Student: The target is cytochrome c from a Leptospiraceae bacterium: MIRCFPLVLVLFAFCGDPLEEPAVAKYREGLKADQLQGFDAYARNNCHGCHGLNGDGTGPLNAGHRYSIPDFRNADTFRNGSDVSSIQHSIEFGVKNGKTGMQAYQNIPVEKREKIAEYIHSLANP

The starting binder is a nanobody, numbered sequentially along its chain: EVQLVESGGGLVQAGGSLRLSCVASGISIGFHYVAWYRQPPGNERDWVATIFGSITVYADSVKGRFTVSRDNAKNTLYLQMNSLEPEDTATYYCWDWSVEIWGQGTLVTVSS

Where does it sit?

Tutor: On target helices and loops that offer nonpolar Pro60 and Leu61, polar His48, and charged Glu21 and Arg66. All structures and binding effects here are computed predictions, not measurements.

Student: The first trial changes binder Thr50 to Val, Trp97 to Val and Ser98 to Glu. What do the originals touch?

Tutor: Thr50, in CDR2, hydrogen-bonds to target Pro60's backbone. In CDR3, Trp97 rests against target Ala23, Leu53 and Pro60, and Ser98 hydrogen-bonds to Glu21. The combination is expected to hurt greatly. No reliable pose emerges, perhaps because valine lacks both threonine's hydroxyl and tryptophan's broad surface.

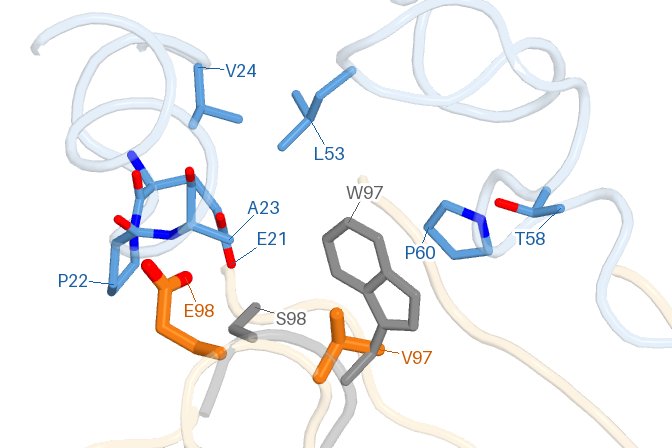
Trp97 to Val and Ser98 to Glu are overlaid on the earlier pose near target Glu21 and Pro60, with old side chains gray, new ones orange and target residues blue. Each close-up shows one of several predicted models, with close polar atoms joined by dashes; the description keeps to bonds found in a majority of the models.

Student: What about Tyr33 to Lys, Thr50 to Leu and Ala59 to Leu?

Tutor: Tyr33, in CDR1, touches target Glu21 and Pro60 and hydrogen-bonds to His48; Thr50 holds Pro60, and Ala59 has no steady partner. These replacements are expected to hurt badly. The binder's placement becomes uncertain, possibly through losing the ring or the hydrogen bonds.

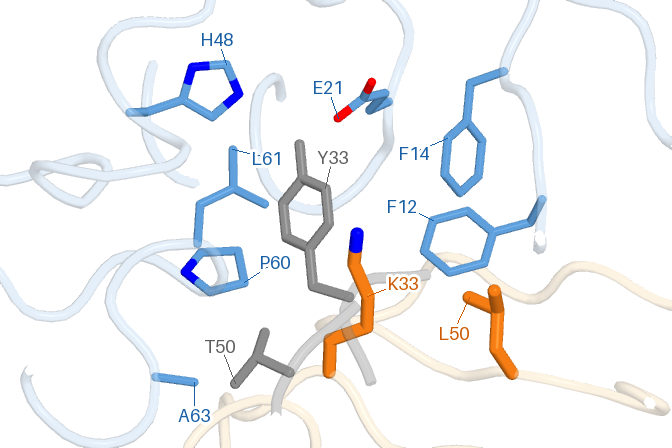
Tyr33 to Lys and Thr50 to Leu appear with target Glu21, His48 and Pro60.

Student: And Ser98 to Ala alone?

Tutor: Giving up serine's hydrogen bond to target Glu21 is expected to help. Ala98 lies against Glu21 and forms a backbone-to-backbone hydrogen bond with target Ala23, while binder Phe31 gains contact with Cys15. The loop may settle better without the hydroxyl. This becomes the best design so far, the base for further replacements.

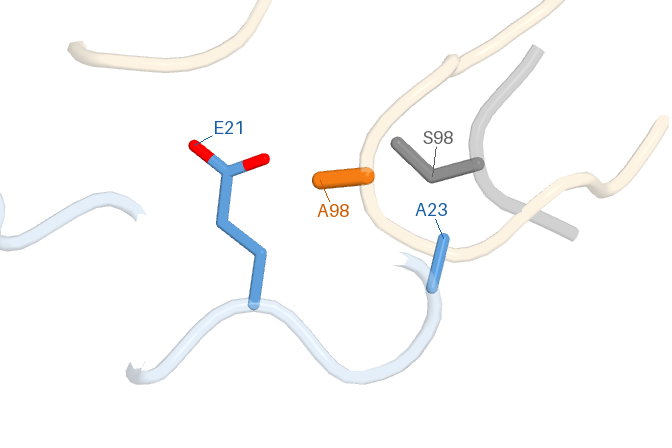
Ser98 to Ala appears with target Glu21 and Ala23.

Student: How about Phe31 to Leu, Phe52 to Ile and Val57 to Ile?

Tutor: Phe31, in CDR1, meets target Cys15 and Gly16; in CDR2, Phe52 meets Asn46 and Val57 meets Leu61. This set is expected to hurt severely. No dependable pose remains, suggesting that shape matters beyond hydrophobicity.

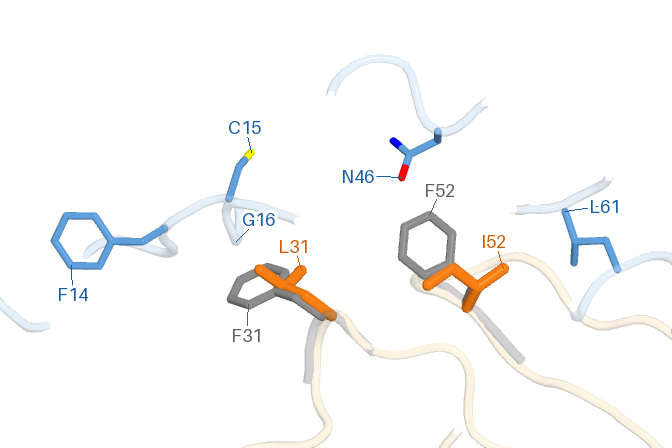
Phe31 to Leu and Phe52 to Ile are overlaid on the earlier pose near target Cys15 and Asn46.

Student: Phe31 to Ser, Thr50 to Trp and Ala98 to Tyr?

Tutor: On the target, Phe31 contacts Cys15 and Gly16, Thr50 bonds to Pro60, and Ala98 meets Glu21 and Ala23. Together they are replaced in a way expected to hurt greatly. The pose is unresolved; tryptophan may crowd position 50, but no replacement is isolated.

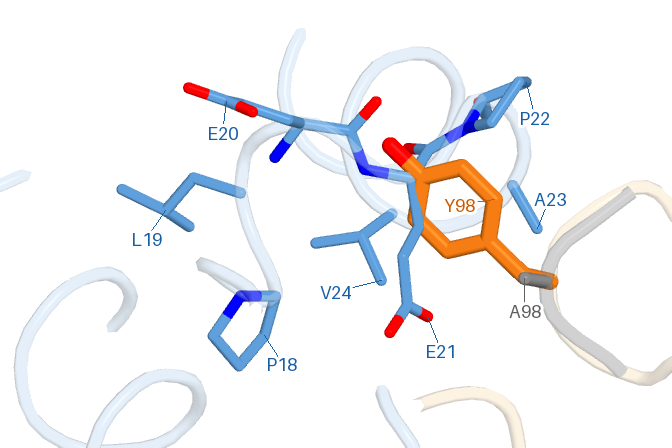
Ala98 to Tyr is overlaid on the earlier pose near target Glu21, Ala23 and Val24.

Student: What of Phe31 to Ile, Tyr33 to Ser and Ala98 to Arg?

Tutor: Phe31 and Ala98 have those same partners, and Tyr33 now covers target Gly49, Pro60 and Leu61. Again, the trial is expected to hurt a lot. The binder finds no clear seat, perhaps partly because serine cannot cover that patch.

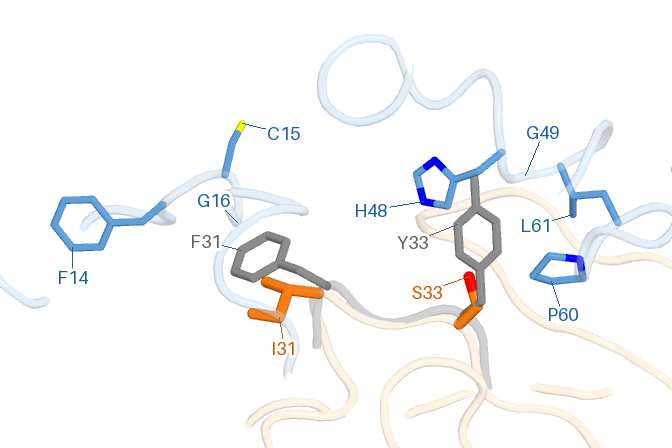
Phe31 to Ile and Tyr33 to Ser are overlaid on the earlier pose near target Cys15 and Pro60.

Student: Ser28 to Thr, Tyr33 to Phe and Ala98 to Leu?

Tutor: Ser28 makes no lasting contact, Tyr33 covers the target's Pro60 patch, and Ala98 adjoins Glu21 and Ala23. The three are expected to hurt substantially. Without a trustworthy pose, contacts cannot explain why.

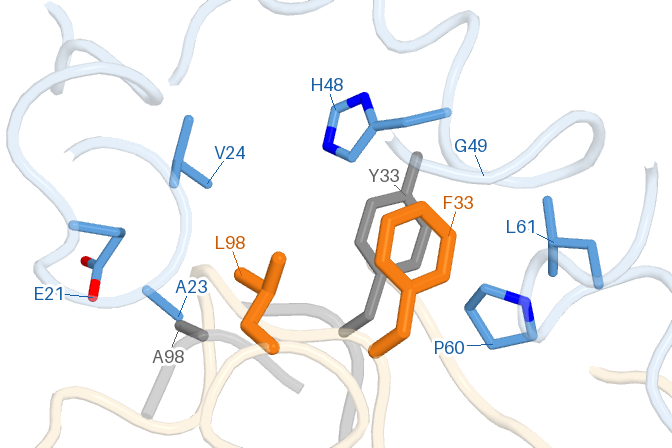
Tyr33 to Phe and Ala98 to Leu appear with target Glu21, Ala23 and Pro60.

Student: And Tyr33 to Arg, Trp97 to Lys and Ala98 to Leu?

Tutor: Both aromatics lean on target Pro60, while Ala98 meets Glu21 and Ala23. This too is expected to hurt badly. No convincing complex forms; flexible, charged chains probably suit proline's nonpolar ring poorly.

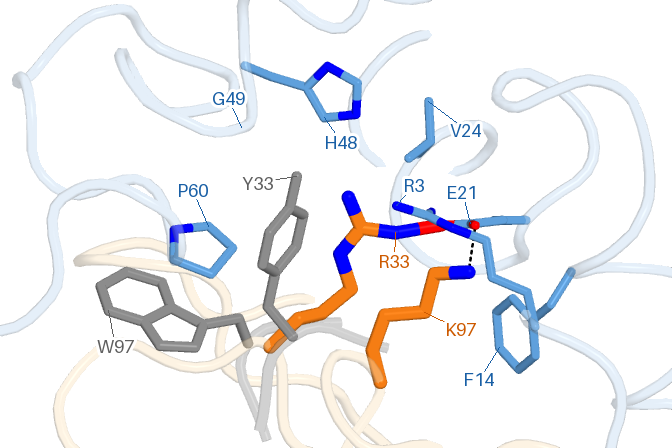
Tyr33 to Arg and Trp97 to Lys appear with target Glu21, His48 and Pro60.

Student: What about Phe31 to Asn, Gly53 to Arg and Trp97 to Tyr?

Tutor: Phe31 touches target Cys15 and Gly16, Gly53 has no steady partner, and Trp97 touches Pro60. The combination is expected to help, and all three carry forward. Asn31 hydrogen-bonds to target Cys15's backbone, Arg53 grazes Cys15, Gly16 and Asn46, and Tyr97 keeps a ring on Pro60. The new bond may contribute, though credit cannot be divided.

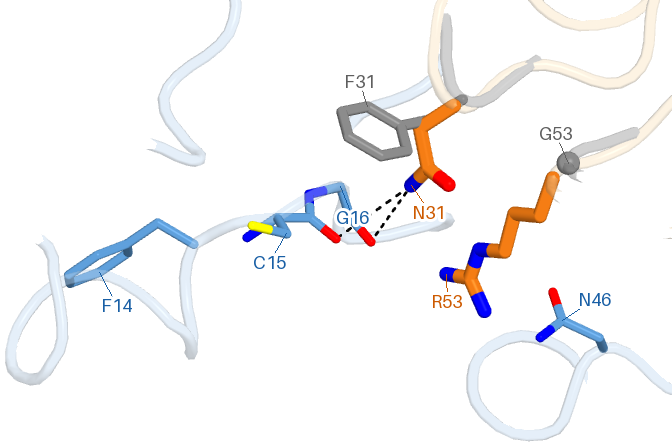
Phe31 to Asn and Gly53 to Arg appear with target Cys15, Gly16 and Asn46.

Student: Thr50 to Ala, Val57 to Ser and Tyr97 to Trp?

Tutor: Thr50 bonds to target Pro60 and, like Val57, touches Leu61; Tyr97 rests on Pro60. Replacing them is expected to hurt greatly. Placement is uncertain, plausibly because the smaller residues give up a hydrogen bond and nonpolar contact.

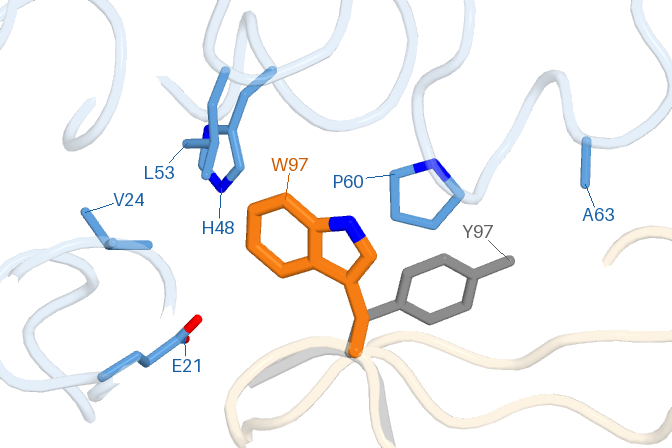
Tyr97 to Trp is overlaid on the earlier pose near target His48, Leu53 and Pro60.

Student: How about Tyr33 to Trp, Arg53 to Asn and Ala98 to Arg?

Tutor: Tyr33 covers the target's Pro60 patch, Arg53 brushes Cys15, Gly16 and Asn46, and Ala98 meets Glu21 and Ala23. These are expected to hurt severely, leaving no reliable pose. Tryptophan might be too large, or arginine poorly accommodated.

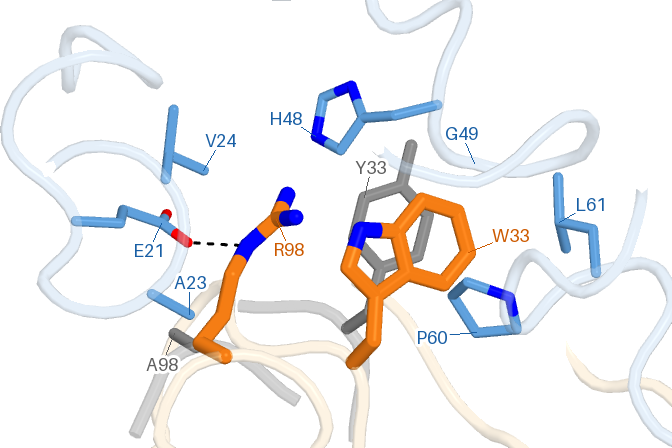
Tyr33 to Trp and Ala98 to Arg appear with target Glu21, His48 and Pro60.

Student: His32 to Arg alone?

Tutor: His32, in CDR1, only skims target Glu21, yet its replacement is expected to hurt greatly. Arg32 finds no steady partner, and binder Asn31 loses its bond to Cys15, although binder Tyr58 gains a backbone bond to Arg66. The longer side chain may disturb CDR1.

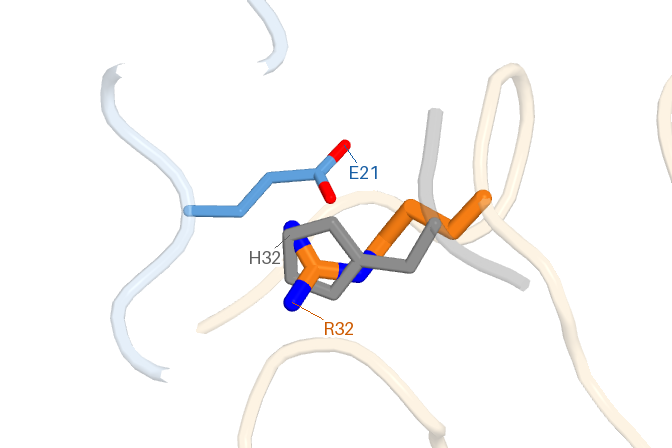
His32 to Arg appears with target Glu21.

Student: Gly30 to Glu, Tyr33 to Phe and Ala98 to Tyr?

Tutor: Gly30 has no stable contact, Tyr33 covers target Gly49, Pro60 and Leu61, and Ala98 meets Glu21 and Ala23. This set is expected to help and becomes the best design so far. Glu30 stays unengaged, and Phe33 covers the same patch. Tyr98 keeps alanine's contacts, reaches target Val24 and hydrogen-bonds to His48. Binder His32 gains a hydrogen bond to Glu21, while Asn31 loses its own to Cys15. Tyrosine's reach may explain the gain, but Phe33 and Tyr98 each appear in earlier unfavorable combinations, so context seems to matter.

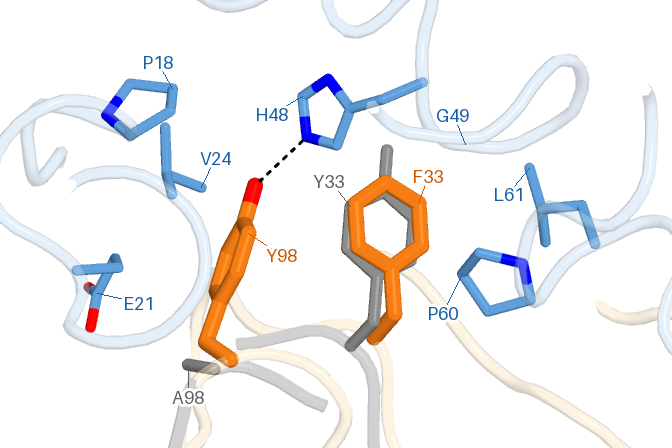
Tyr33 to Phe and Ala98 to Tyr appear with target Val24, His48 and Pro60.

Student: And Phe52 to Gly?

Tutor: Phe52 lies against target Asn46, and removing its ring is expected to hurt. Gly52 makes no steady contact, a loss that binder Tyr98's added packing on His48 apparently cannot offset.

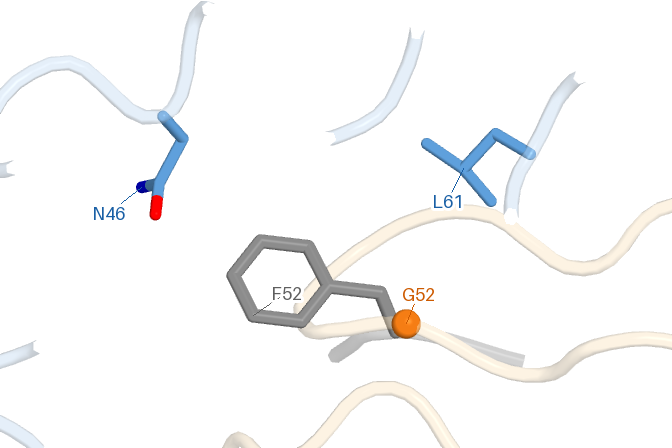
Phe52 to Gly appears with target Asn46 and Leu61.

Student: His32 to Lys, Tyr97 to Trp and Tyr98 to Leu?

Tutor: On the target, His32 bonds to Glu21, Tyr97 touches Pro60, and Tyr98 spans Glu21, Ala23, Val24 and His48. The trial is expected to hurt badly. Lys32 forms a salt bridge with Glu21 and Trp97 spreads onto target His48, Leu53 and Gly59, but Leu98 lacks the bond to His48. Binder Val99 also leaves Pro22, and binder Asp96 nears the like-charged Glu21. These costs may outweigh the gains.

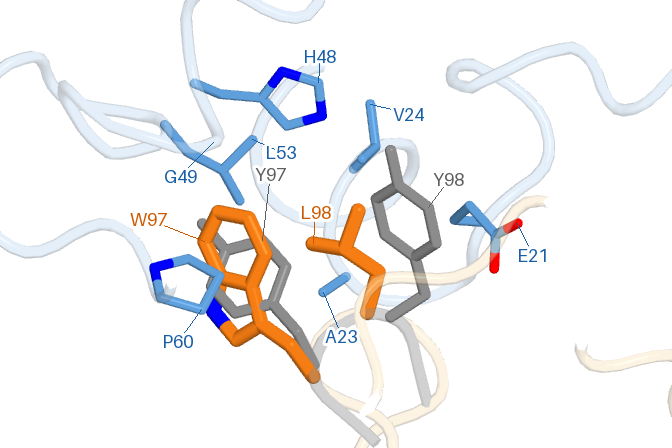
Tyr98 to Leu and Tyr97 to Trp appear with target Glu21, His48 and Pro60.

Student: What of Ile55 to Val, Tyr97 to Val and Tyr98 to Phe?

Tutor: Ile55 touches target Leu61, Tyr97 touches Pro60, and Tyr98 bonds to His48. Trimming them is expected to hurt greatly. No clear pose results, perhaps from reduced packing and the missing hydroxyl at 98.

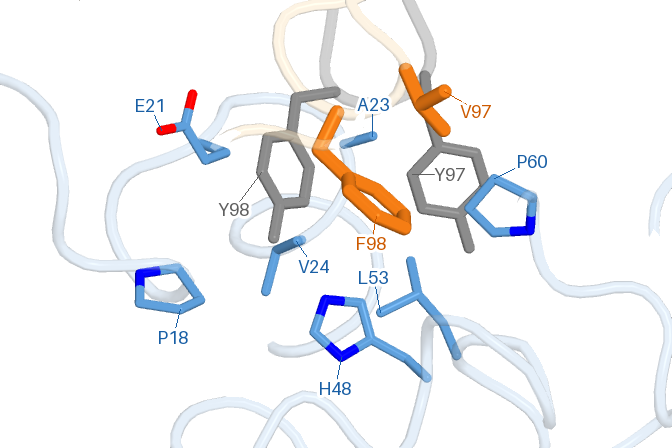
Tyr98 to Phe and Tyr97 to Val appear with target Val24, His48 and Pro60.

Student: Which design is best overall?

Tutor: The one carrying Glu30, Asn31, Phe33, Arg53, Tyr97 and Tyr98, together expected to help greatly relative to the start: EVQLVESGGGLVQAGGSLRLSCVASGISIENHFVAWYRQPPGNERDWVATIFRSITVYADSVKGRFTVSRDNAKNTLYLQMNSLEPEDTATYYCWDYYVEIWGQGTLVTVSS

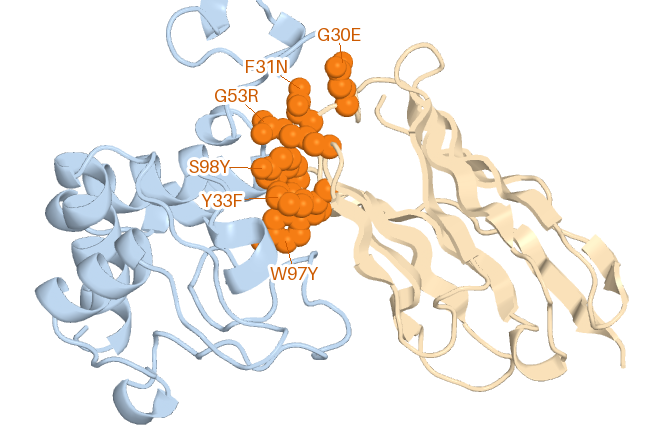
The final complex shows the target in pale blue, the binder in pale orange and changed side chains as orange spheres.

Student: So what does this target want?

Tutor: The predictions favor covering target Pro60 and Leu61 with binder rings at 33 and 97, aliphatic side chains at 55 and 57, and Thr50 bonding to Pro60's backbone. They favor Tyr98 linking target Ala23 and His48, His32 beside Glu21, and Phe52 against Asn46. Framework Trp47 on target Ala63 and Gly64, and Asp60 paired with Arg66, complete the interface but go untested.

Single replacements argue against Ser98, Arg32 and Gly52 in the binder. Combined ones, less conclusively, argue against replacing Thr50 or putting small or charged residues at 33 and 97.